Designing an antibody Fv against an NlpC/P60 domain-containing protein

The target is an NlpC/P60 domain-containing protein from a Verrucomicrobiota bacterium, possibly a single domain of it: MLPGSLARAPLAEALAVKGQPDGVGVWGRWNANGPGTACLFHELRLGRNFTSFDEAKRGDFMKIFWTDAVGMREHGHSVIYLGRTMDHGVEMIQFWSSNKPGGYGFKKVPRSRILYAIFSRLEAPSNIEGSVNLEKKNRYLAGLITKESSFSEALEQSGVTRQ

The starting binder is an antibody Fv with heavy and light variable domains: VH: QVKLQQSGAEFVKAGASVKLSCKTSGYLKSGPNLHWVKQSPGQGLEWIGEIVRDNGLTNYNQKFKGKATLTVDKSSSTAYMHLNSLTSEDSAVYYCTSVYDTDESWGQGTTVTVSS VL: DIELTQSPLSLPVSLGDQASISCTSSQSSDDFDGYVFLHWYLQKPGQSPKLLIYTDSNRASGVPDRFSGSGSGTDFTLKISRVEAADLGIYFCSQTNPTQTTFGGGTKLEIK

Here is the predicted structure of the unmutated complex.
Amino acid sequence: MLPGSLARAPLAEALAVKGQPDGVGVWGRWNANGPGTACLFHELRLGRNFTSFDEAKRGDFMKIFWTDAVGMREHGHSVIYLGRTMDHGVEMIQFWSSNKPGGYGFKKVPRSRILYAIFSRLEAPSNIEGSVNLEKKNRYLAGLITKESSFSEALEQSGVTRQ
Amino acid sequence: QVKLQQSGAEFVKAGASVKLSCKTSGYLKSGPNLHWVKQSPGQGLEWIGEIVRDNGLTNYNQKFKGKATLTVDKSSSTAYMHLNSLTSEDSAVYYCTSVYDTDESWGQGTTVTVSS
Amino acid sequence: DIELTQSPLSLPVSLGDQASISCTSSQSSDDFDGYVFLHWYLQKPGQSPKLLIYTDSNRASGVPDRFSGSGSGTDFTLKISRVEAADLGIYFCSQTNPTQTTFGGGTKLEIK
């Protein structure tokens, strides 16, 4: 007599690995350094990855690169894009962020401060169920802990054709 | 040309609450962020916070968290600020303001007077 | 949070004088966003504040060229080359960073 069912990873459990309530799971593991969210979207076919600020819409996931460093020396943020506005003649990018300063909350920065960005738009959320078959680490992303990459390589690994 | 029309003066007792309004006109239904500013008698301007008109997301000055609550009603193009647990230190003129590219509009201000 | 310190608090002048108002930021640019955009406002008696200078040195529409803003980093200056009666009032600096907007304490420009 076999056990009644296969192990299941409901969306909430897949995202909250090891009892972490803040969604550290698969997203956190793949979203350490570099284009983690975009790689996850590419692998699971969750939606589109792109770099055009003109195409971006409120609610898109956004990986910001403040400098050209990708990997060990990376200075970047993973945020939720909220839009853009003109503020005293400065184009401002608005986003929701959990990073310092100030922790969780609304933030805005001049567009000129963002060297590169990769946007990820969720289009097929049910495909997250495939995360149970996902490797614990992406080989490219795992290497970024100790090695440098380039933005061009990050785009390739994310399945992004330059736009 | 954006115009900001604020609600009238408020005369209230300490411990009460008040809700101030700021109605925008002359703009598309989606618009830039709306800010609230306090001016106490004989003191400078204090930024209270801002609200994204499209979705109601807020960003507060830490000093005013728990004191002020910002909301927006998109259907009426009206933003609100609720002030609770009023004290004499809350007696001030309160402005709403908004920036559209290089232009900046200020409401006329709402005077709140808190009596003991 | 960034604090802005204006000096002087009161600036008595004669009409036609040059006036200079200072604004100093308390925070360095060492947070991850590292920017400060400074604005200047004039509030005449009984009126709402009015933007004079935005983003450090740009004059707002209708502001005469006798007003100029300068500075960078933490130290900023508003200059009025020839003070007129219409320039009297309270001047405020203001800054914007990624999370906050703050105002200076104000400088009252008044006749001697």
């Amino acid at each position: 007599m076999l056990p009644g069912s296969l192990a299941r990873a409901p969306l909430a459990e897949a995202l909250a690995v090891k009892g972490q309530p803040d969604g550290v799971g698969v997203w956190g593991r793949w979203n350490a350094n570099g284009p983690g969210t975009a790689c996850l979207f590419h692998e699971l076919r969750l939606g589109r990855n792109f770099t055009s600020f003109d195409e971006a819409k409120r609610g898109d996931f956004m990986k910001i690169f403040w400098t050209d460093a990708v990997g060990m020396r990376e200075h970047g943020h993973s945020v939720i894009y909220l839009g853009r506005t003109m503020d005293h003649g400065v184009e401002m990018i608005q986003f929701w962020s959990s990073n310092k300063p100030g922790g969780y909350g609304f933030k805005k920065v001049p567009r000129s401060r963002i060297l590169y960005a990769i946007f990820s738009r969720l289009e097929a959320p049910s495909n997250i169920e495939g995360s149970v078959n996902l490797e614990k680490k992406n080989r490219y992303l795992a290497g970024l802990i100790t090695k440098e990459s380039s933005f061009s390589e990050a785009l390739e690994q994310s399945g992004v054709t330059r736009q | 040309q954006v115009k900001l029309q604020q609600s009238g003066a408020e005369f209230v007792k300490a411990g009460a609450s008040v809700k101030l309004s700021c109605k925008t006109s002359g703009y598309l239904k989606s618009g830039p962020n709306l800010h609230w500013v306090k001016q106490s008698p004989g003191q400078g301007l204090e930024w209270i916070g801002e609200i994204v008109r499209d979705n109601g997301l807020t960003n507060y000055n830490q000093k005013f968290k728990g004191k002020a609550t910002l909301t927006v009603d998109k259907s009426s193009s009206t933003a609100y600020m609720h002030l609770n647990s009023l004290t004499s230190e809350d007696s001030a003129v309160y402005y709403c303001t908004s920036v559209y590219d290089t232009d900046e509009s200020w409401g006329q201000g709402t005077t709140v007077t808190v009596s003991s | 949070d960034i604090e802005l310190t204006q000096s002087p608090l009161s600036l008595p002048v004669s009409l036609g004088d040059q006036a200079s108002i200072s604004c100093t930021s308390s925070q360095s640019s060492d947070d991850f966003d590292g920017y400060v955009f400074l604005h200047w406002y004039l509030q005449k008696p009984g009126q709402s504040p009015k933007l004079l200078i935005y983003t450090d040195s740009n004059r707002a529409s209708g502001v005469p060229d006798r007003f100029s803003g300068s500075g960078s980093g933490t130290d900023f200056t508003l200059k009025i080359s020839r003070v007129e009666a219409a320039d009297l009032g309270i001047y405020f600096c203001s800054q914007t960073n990624p999370t906050q907007t703050t105002f200076g304490g104000g400088t009252k420009l008044e006749i001697k």

Everything said here about structure and binding comes from computed predictions, not from measurement. Residues are numbered sequentially along each chain, without an antibody numbering scheme, and those marked heavy or light belong to the binder.

The site consists mostly of strands and loops. In the starting model, the target loop carrying His88 sits between heavy CDR3 and the light chain. Heavy CDR2 covers target Leu82 and Phe106 and forms salt bridges with target Arg58 and Lys108. Light CDR3 runs along target Lys107 to Val109, while light CDR1 reaches target Trp66, Pro110 and Arg113. Each variant is built on and compared with the reference, the best design so far, which at first is the starting design.

What happens with heavy Leu57Phe + heavy Glu104Val + light Phe32Trp?

Result: The variant is predicted to bind far worse. In the reference, heavy Leu57 rests on target Leu82, heavy Glu104 hydrogen-bonds to target His88, and light Phe32 lies against target Trp66. Valine cannot make that side-chain hydrogen bond, and the larger aromatics may crowd their neighbours. The variant cannot be placed reliably on the target, however, and no single mutation can be blamed.

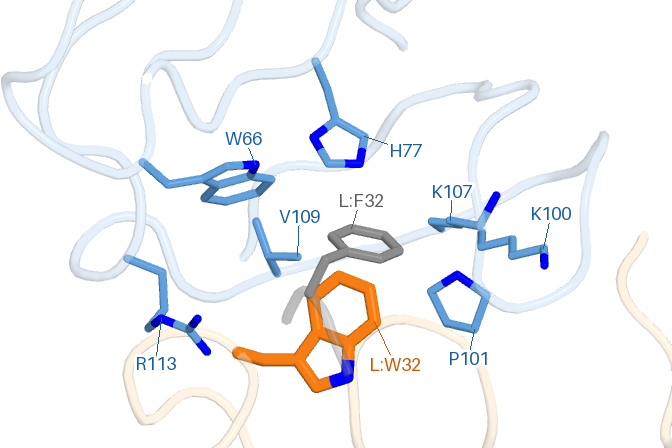
Light Phe32Trp is laid onto the reference pose near target Trp66 and Arg113, with the old side chain gray, the new one orange and target residues blue. Only one of the repeated predictions is pictured each time, with dashes for its possible hydrogen bonds; the text counts only contacts that most of the models share.

How does heavy Glu104Tyr fare on its own?

Result: It is predicted to be very harmful, and no dependable binding mode emerges. This CDR3 glutamate hydrogen-bonds to target His88 in the reference. Tyrosine can also form hydrogen bonds, so the likely trouble is its bulky ring or its lack of negative charge.

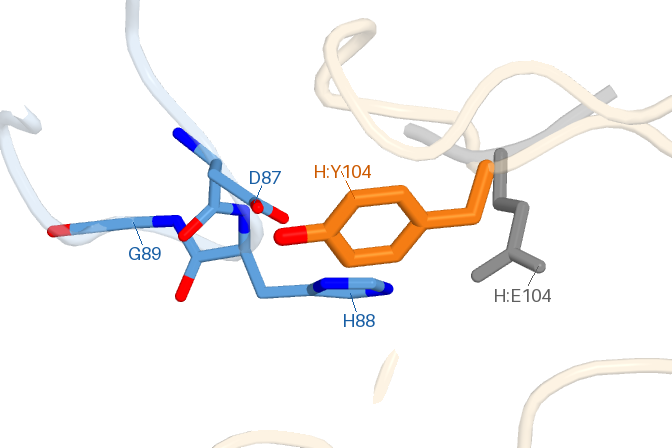
Heavy Glu104Tyr is overlaid on the reference pose beside target Asp87, His88 and Gly89.

What is the effect of heavy Glu104Asp + light Pro98His?

Result: The pair gives a much poorer predicted binder, whose position on the target is uncertain. Aspartate keeps the charge near target His88 but shortens the reach. In the reference, light Pro98 in CDR3 touches target Val109 and pairs its backbone with that of target Lys108. Histidine removes proline's rigidity and adds bulk, which could disturb that pairing, though this variant alone cannot separate the two mutations.

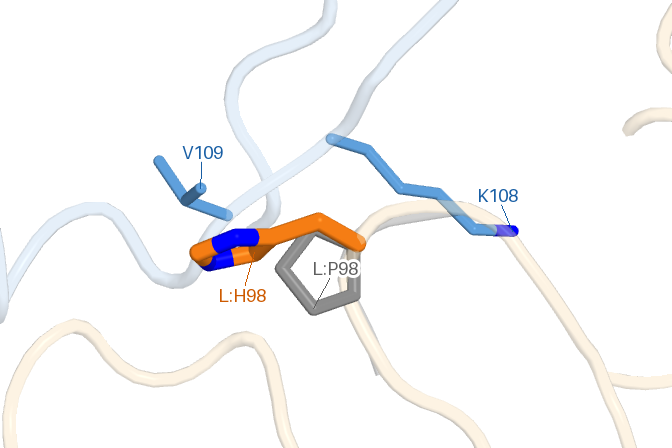
Light Pro98His is laid onto the reference pose next to target Lys108 and Val109.

What does heavy Asn59Leu do?

Result: Predicted binding is far worse. Heavy Asn59 in CDR2 lies against target Phe106, and leucine might seem a natural partner for that ring. Yet the variant yields no trustworthy complex, suggesting that the small polar amide supplies something a hydrophobic side chain cannot.

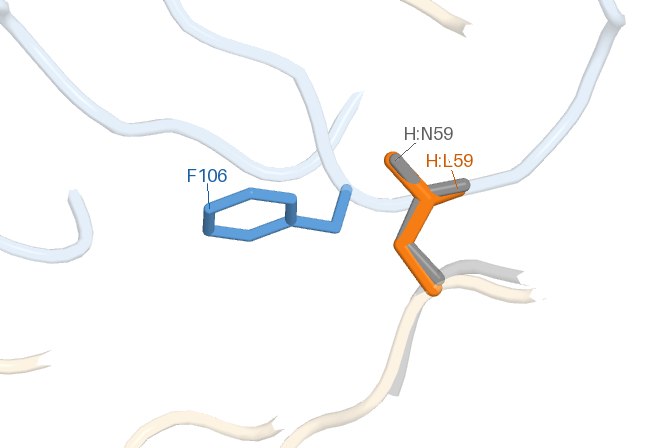
Heavy Asn59Leu is superimposed on the reference pose beside target Phe106.

How does the design respond to heavy Asn33Gly + light Thr55Pro?

Result: Together they are predicted to be very harmful. In the reference, heavy Asn33 in CDR1 hydrogen-bonds to target Gln94, and light Thr55 in CDR2 to the backbone of target His88. Glycine has no side chain, and proline has neither a hydroxyl nor a backbone NH. Either loss could matter, but the model is too uncertain to show new contacts.

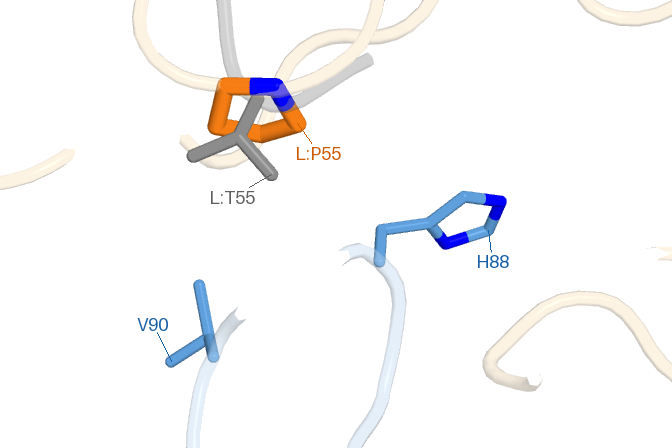
Light Thr55Pro is laid onto the reference pose near target His88 and Val90.

What follows from heavy Thr58Trp?

Result: This variant is predicted to bind far better and becomes the reference. The CDR2 threonine only grazes target Phe106, whereas tryptophan settles against target Gly105, where the absence of a side chain leaves backbone open to a flat ring. Elsewhere, light Phe32 gains contact with target Thr67 and His75, and light Asp31 gains a backbone hydrogen bond with target Arg113, while light Leu51 leaves target His88. The benefit may therefore come partly from how the whole Fv sits.

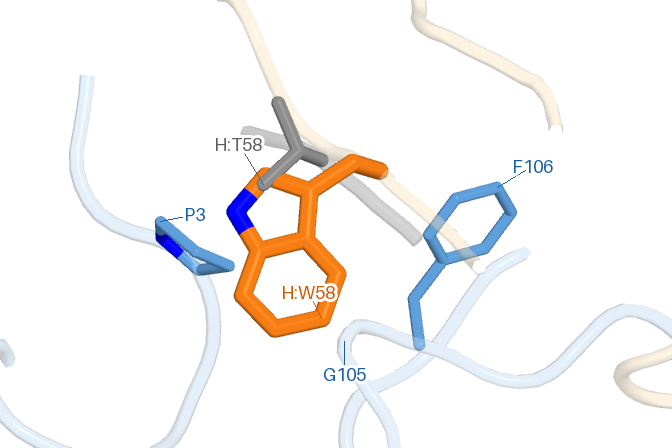
Heavy Thr58Trp is shown with target Pro3, Gly105 and Phe106.

What happens with light His39Gln + light Tyr54Gln?

Result: This is a much poorer predicted binder. In the reference, light His39 in CDR1 and light Tyr54 in the framework both press against target His88. Glutamine keeps polarity but offers no ring, so the histidine plausibly loses its snug enclosure. No reliable complex is available to confirm this.

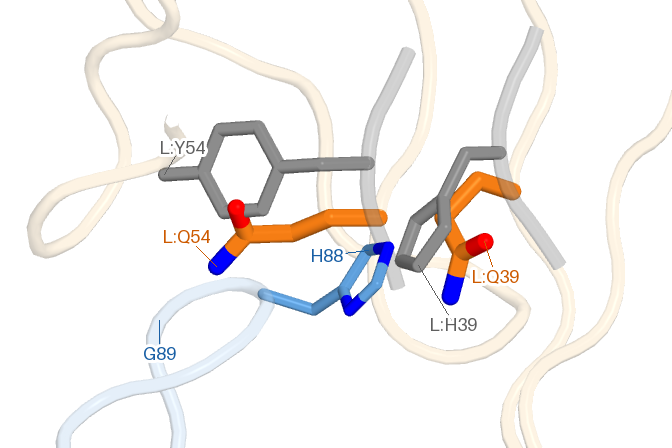
Light His39Gln and light Tyr54Gln are shown with target His88 and Gly89.

How does heavy Asn55Glu + heavy Trp58Asn + light Ser29Asp fare?

Result: It is predicted to bind far worse, with no convincing placement on the target. In the reference, heavy Asn55 touches target Arg58, heavy Trp58 covers target Gly105, and light Ser29 brushes target Arg113. Acids near arginines look attractive, but any such attraction fails to rescue a variant that also gives up the large ring and the small serine. The share of each mutation is unknown.

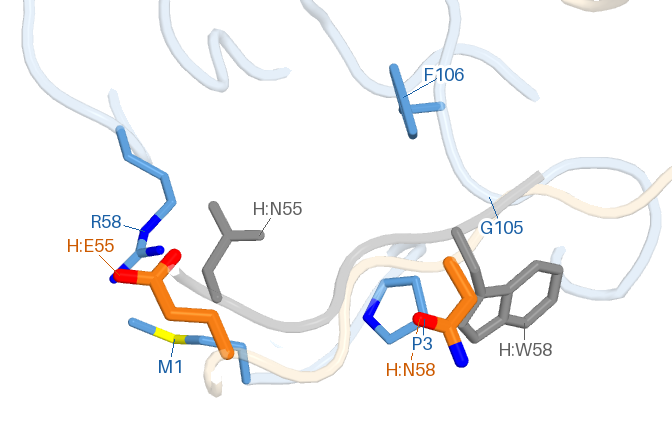
Heavy Asn55Glu and heavy Trp58Asn are overlaid on the reference pose near target Arg58, Gly105 and Phe106.

What is the effect of heavy Asn59Leu + light Tyr54Ala?

Result: The combination is predicted to be very harmful and leaves the binding mode unresolved. In the current reference, heavy Asn59 both touches target Phe106 and hydrogen-bonds to its backbone, a bond that a leucine side chain cannot make. Alanine also removes the light Tyr54 ring from target His88. Since heavy Asn59Leu fares badly alone in the starting design, this says little about the alanine.

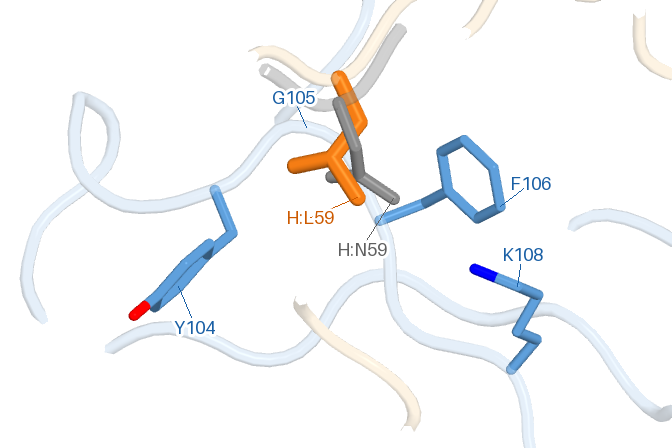
Heavy Asn59Leu is laid onto the reference pose among target Tyr104, Gly105, Phe106 and Lys108.

What does light Ser29Met do?

Result: It makes a far poorer predicted binder. The CDR1 serine only skims target Arg113, and methionine finds no lasting contact. The losses appear further along the loop: light Phe32 leaves target Thr67, light Asp33 leaves target Trp66, and light Gly34 loses its backbone hydrogen bond with target Arg113. A residue at the edge of the interface may thus matter by shaping the loop for its neighbours.

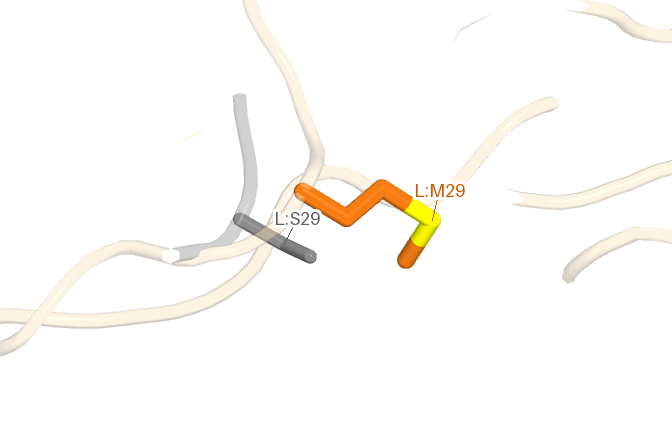
Light Ser29Met is shown with no target residue close enough to be drawn.

How does the design respond to heavy Asn55Leu + heavy Asp101Glu + light Phe32Gln?

Result: Predicted binding is much worse, and the new contacts cannot be determined. In the reference, heavy Asp101 in CDR3 makes backbone-to-backbone hydrogen bonds with target Met86, His88 and Gly89, and a longer side chain might unsettle that fit. Glutamine removes the light Phe32 ring from target Trp66, Thr67 and His75, while leucine replaces a polar neighbour of target Arg58. None of these effects is isolated here.

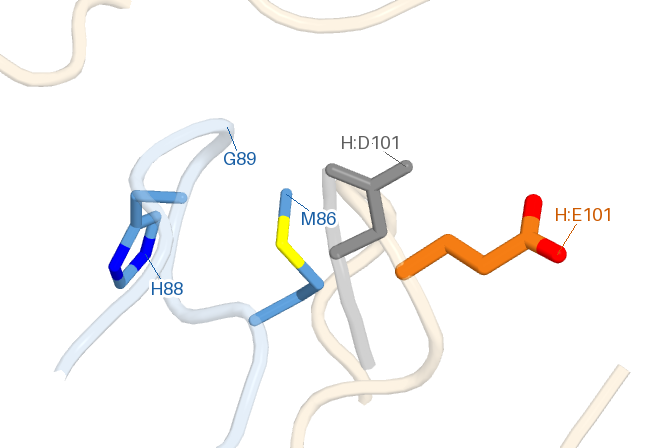
Heavy Asp101Glu is superimposed on the reference pose beside target Met86, His88 and Gly89.

What follows from heavy Val52Leu + light Phe32Tyr + light Thr96Glu?

Result: The set is predicted to be helpful, and all three mutations join heavy Trp58 in the new reference. Heavy Leu52 keeps valine's contact with target Phe106 and, being longer, also reaches target Leu82. Light Tyr32 preserves the ring contacts with target Trp66, Thr67 and His75 and adds a hydrogen bond to that histidine, although light positions 31 and 32 lose their backbone bonds with target Arg113.

Light Glu96 in CDR3 forms a salt bridge with target Lys108 where threonine has no stable contact, but it also sits near the like-charged target Asp87. Meanwhile, heavy Trp58 gains contact with target Trp96 and a backbone bond with target Phe106, and heavy Lys65 bonds to the backbone of target Tyr104. The credit belongs to the set as a whole.

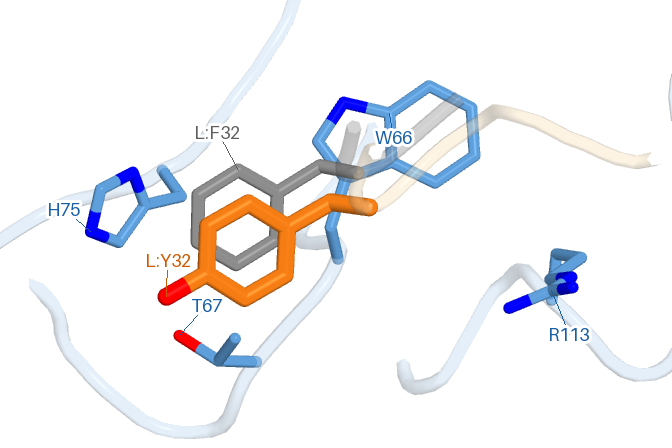
Light Phe32Tyr is shown with target Trp66, Thr67, His75 and Arg113.

What happens with heavy Asn55Leu + heavy Trp58Thr?

Result: The variant is a better predicted binder, and both mutations are carried forward. Heavy Asn55 hardly reaches target Arg58 in the reference, whereas leucine lies against both that arginine and target Leu82, extending the hydrophobic cover. Restoring threonine gives up tryptophan's contacts with target Trp96, Tyr104 and Gly105 and its backbone bond with target Phe106.

The surroundings adjust too. Heavy Leu57 now meets target Phe106, light Tyr35 meets target Lys108, and light Asp31 regains its bond with target Arg113. Heavy Glu50 loses its salt bridge with target Lys108, heavy Leu52 leaves target Leu82, and heavy Lys65 releases target Tyr104. The leucines may make the tryptophan dispensable, but the two mutations are not tested separately in this setting.

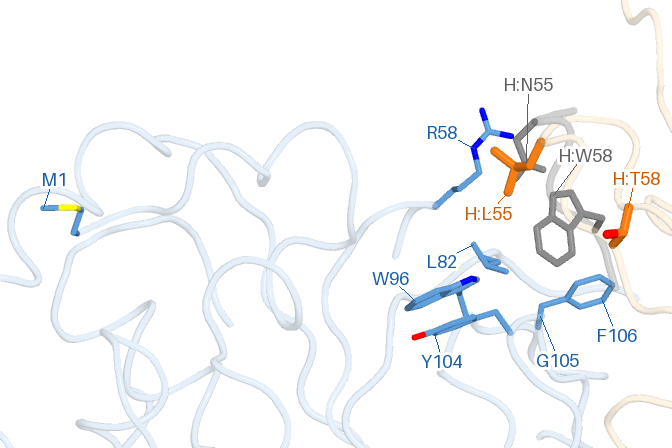
Heavy Asn55Leu and heavy Trp58Thr are shown with target Arg58, Leu82, Trp96, Gly105 and Phe106.

How does heavy Asn59Tyr fare?

Result: It is predicted to bind far worse. Tyrosine still touches target Phe106 but lacks asparagine's hydrogen bond to its backbone. Light Asp31 also loses its bond with target Arg113, and light Tyr35 its contact with target Lys108. Taken with the leucine variants, this suggests that the position needs a compact hydrogen-bonding group and that packing alone is not enough.

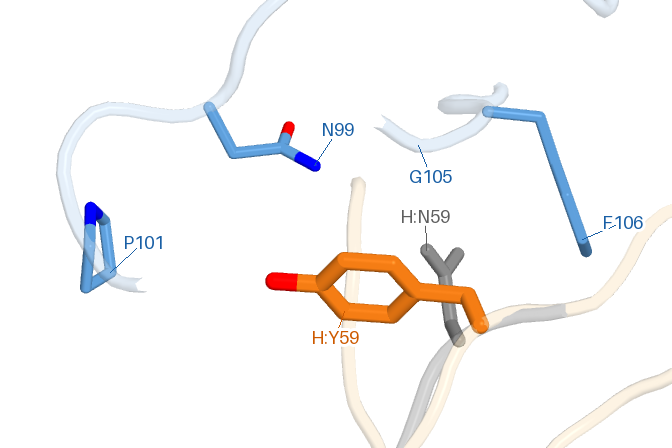
Heavy Asn59Tyr is shown with target Asn99, Pro101, Gly105 and Phe106.

What does heavy Glu104Asp do on its own?

Result: It is predicted to be harmless but brings no clear gain, so the reference keeps glutamate. Aspartate retains the hydrogen bond to target His88, though light Tyr35 loses touch with target Lys108. Either acid appears to serve. This points to light Pro98His as the likelier problem in the earlier pairing, although that variant has a different background.

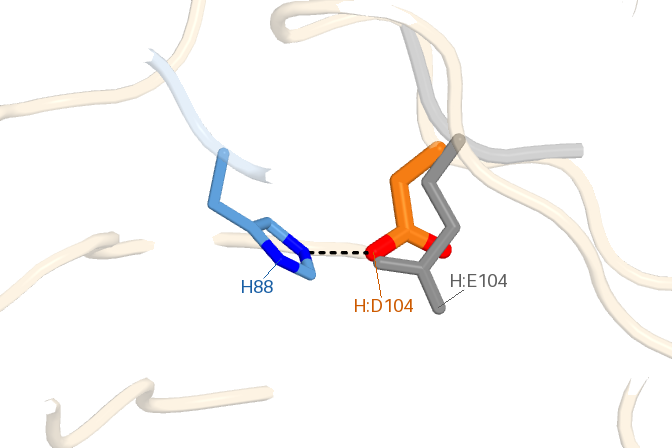
Heavy Glu104Asp is shown beside target His88.

The best design overall carries heavy Val52Leu + heavy Asn55Leu + light Phe32Tyr + light Thr96Glu, with heavy position 58 back at threonine. It is predicted to bind far better than the starting design, and its interface is modelled with confidence.

Its sequence is: VH: QVKLQQSGAEFVKAGASVKLSCKTSGYLKSGPNLHWVKQSPGQGLEWIGEILRDLGLTNYNQKFKGKATLTVDKSSSTAYMHLNSLTSEDSAVYYCTSVYDTDESWGQGTTVTVSS VL: DIELTQSPLSLPVSLGDQASISCTSSQSSDDYDGYVFLHWYLQKPGQSPKLLIYTDSNRASGVPDRFSGSGSGTDFTLKISRVEAADLGIYFCSQENPTQTTFGGGTKLEIK

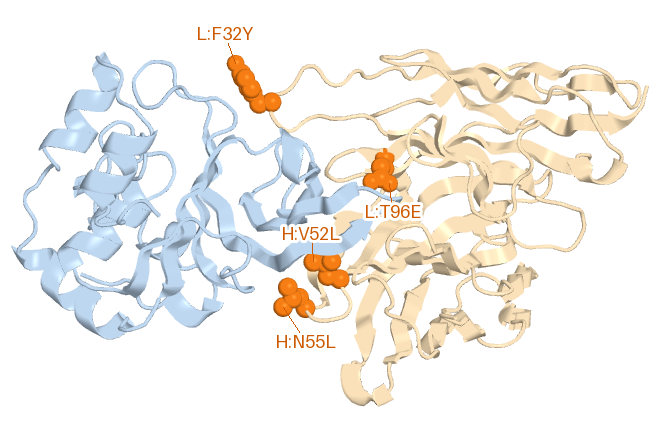
The whole final complex is shown with the target pale blue, the binder pale orange and the side chains that differ from the start as orange spheres.

The predictions favor a binder that encloses target His88 with rings and polar partners: an acid at heavy 104, histidine at light 39, tyrosine at light 54 and threonine at light 55. They also favor keeping heavy Asp101 and light Pro98, which pair with the target's backbone, and heavy Asn33 opposite target Gln94. Apart from heavy 104, the evidence for these positions comes from combined mutations.

Over target Leu82, Trp96 and Phe106, the favored surface has leucines at heavy 52, 55 and 57, with asparagine at heavy 59 bonding to the backbone. Tryptophan at heavy 58 is predicted to help the starting design but is not essential. Against target Trp66, Thr67 and His75, the best models place a phenylalanine or tyrosine at light 32. The case for light Glu96 is less clear, since its salt bridge is absent from the final model while target Asp87 remains close. The predictions argue against leucine or tyrosine at heavy 59, tyrosine at heavy 104, stripping the rings from around target His88, and replacing the small serine at light 29 with a long hydrophobic side chain.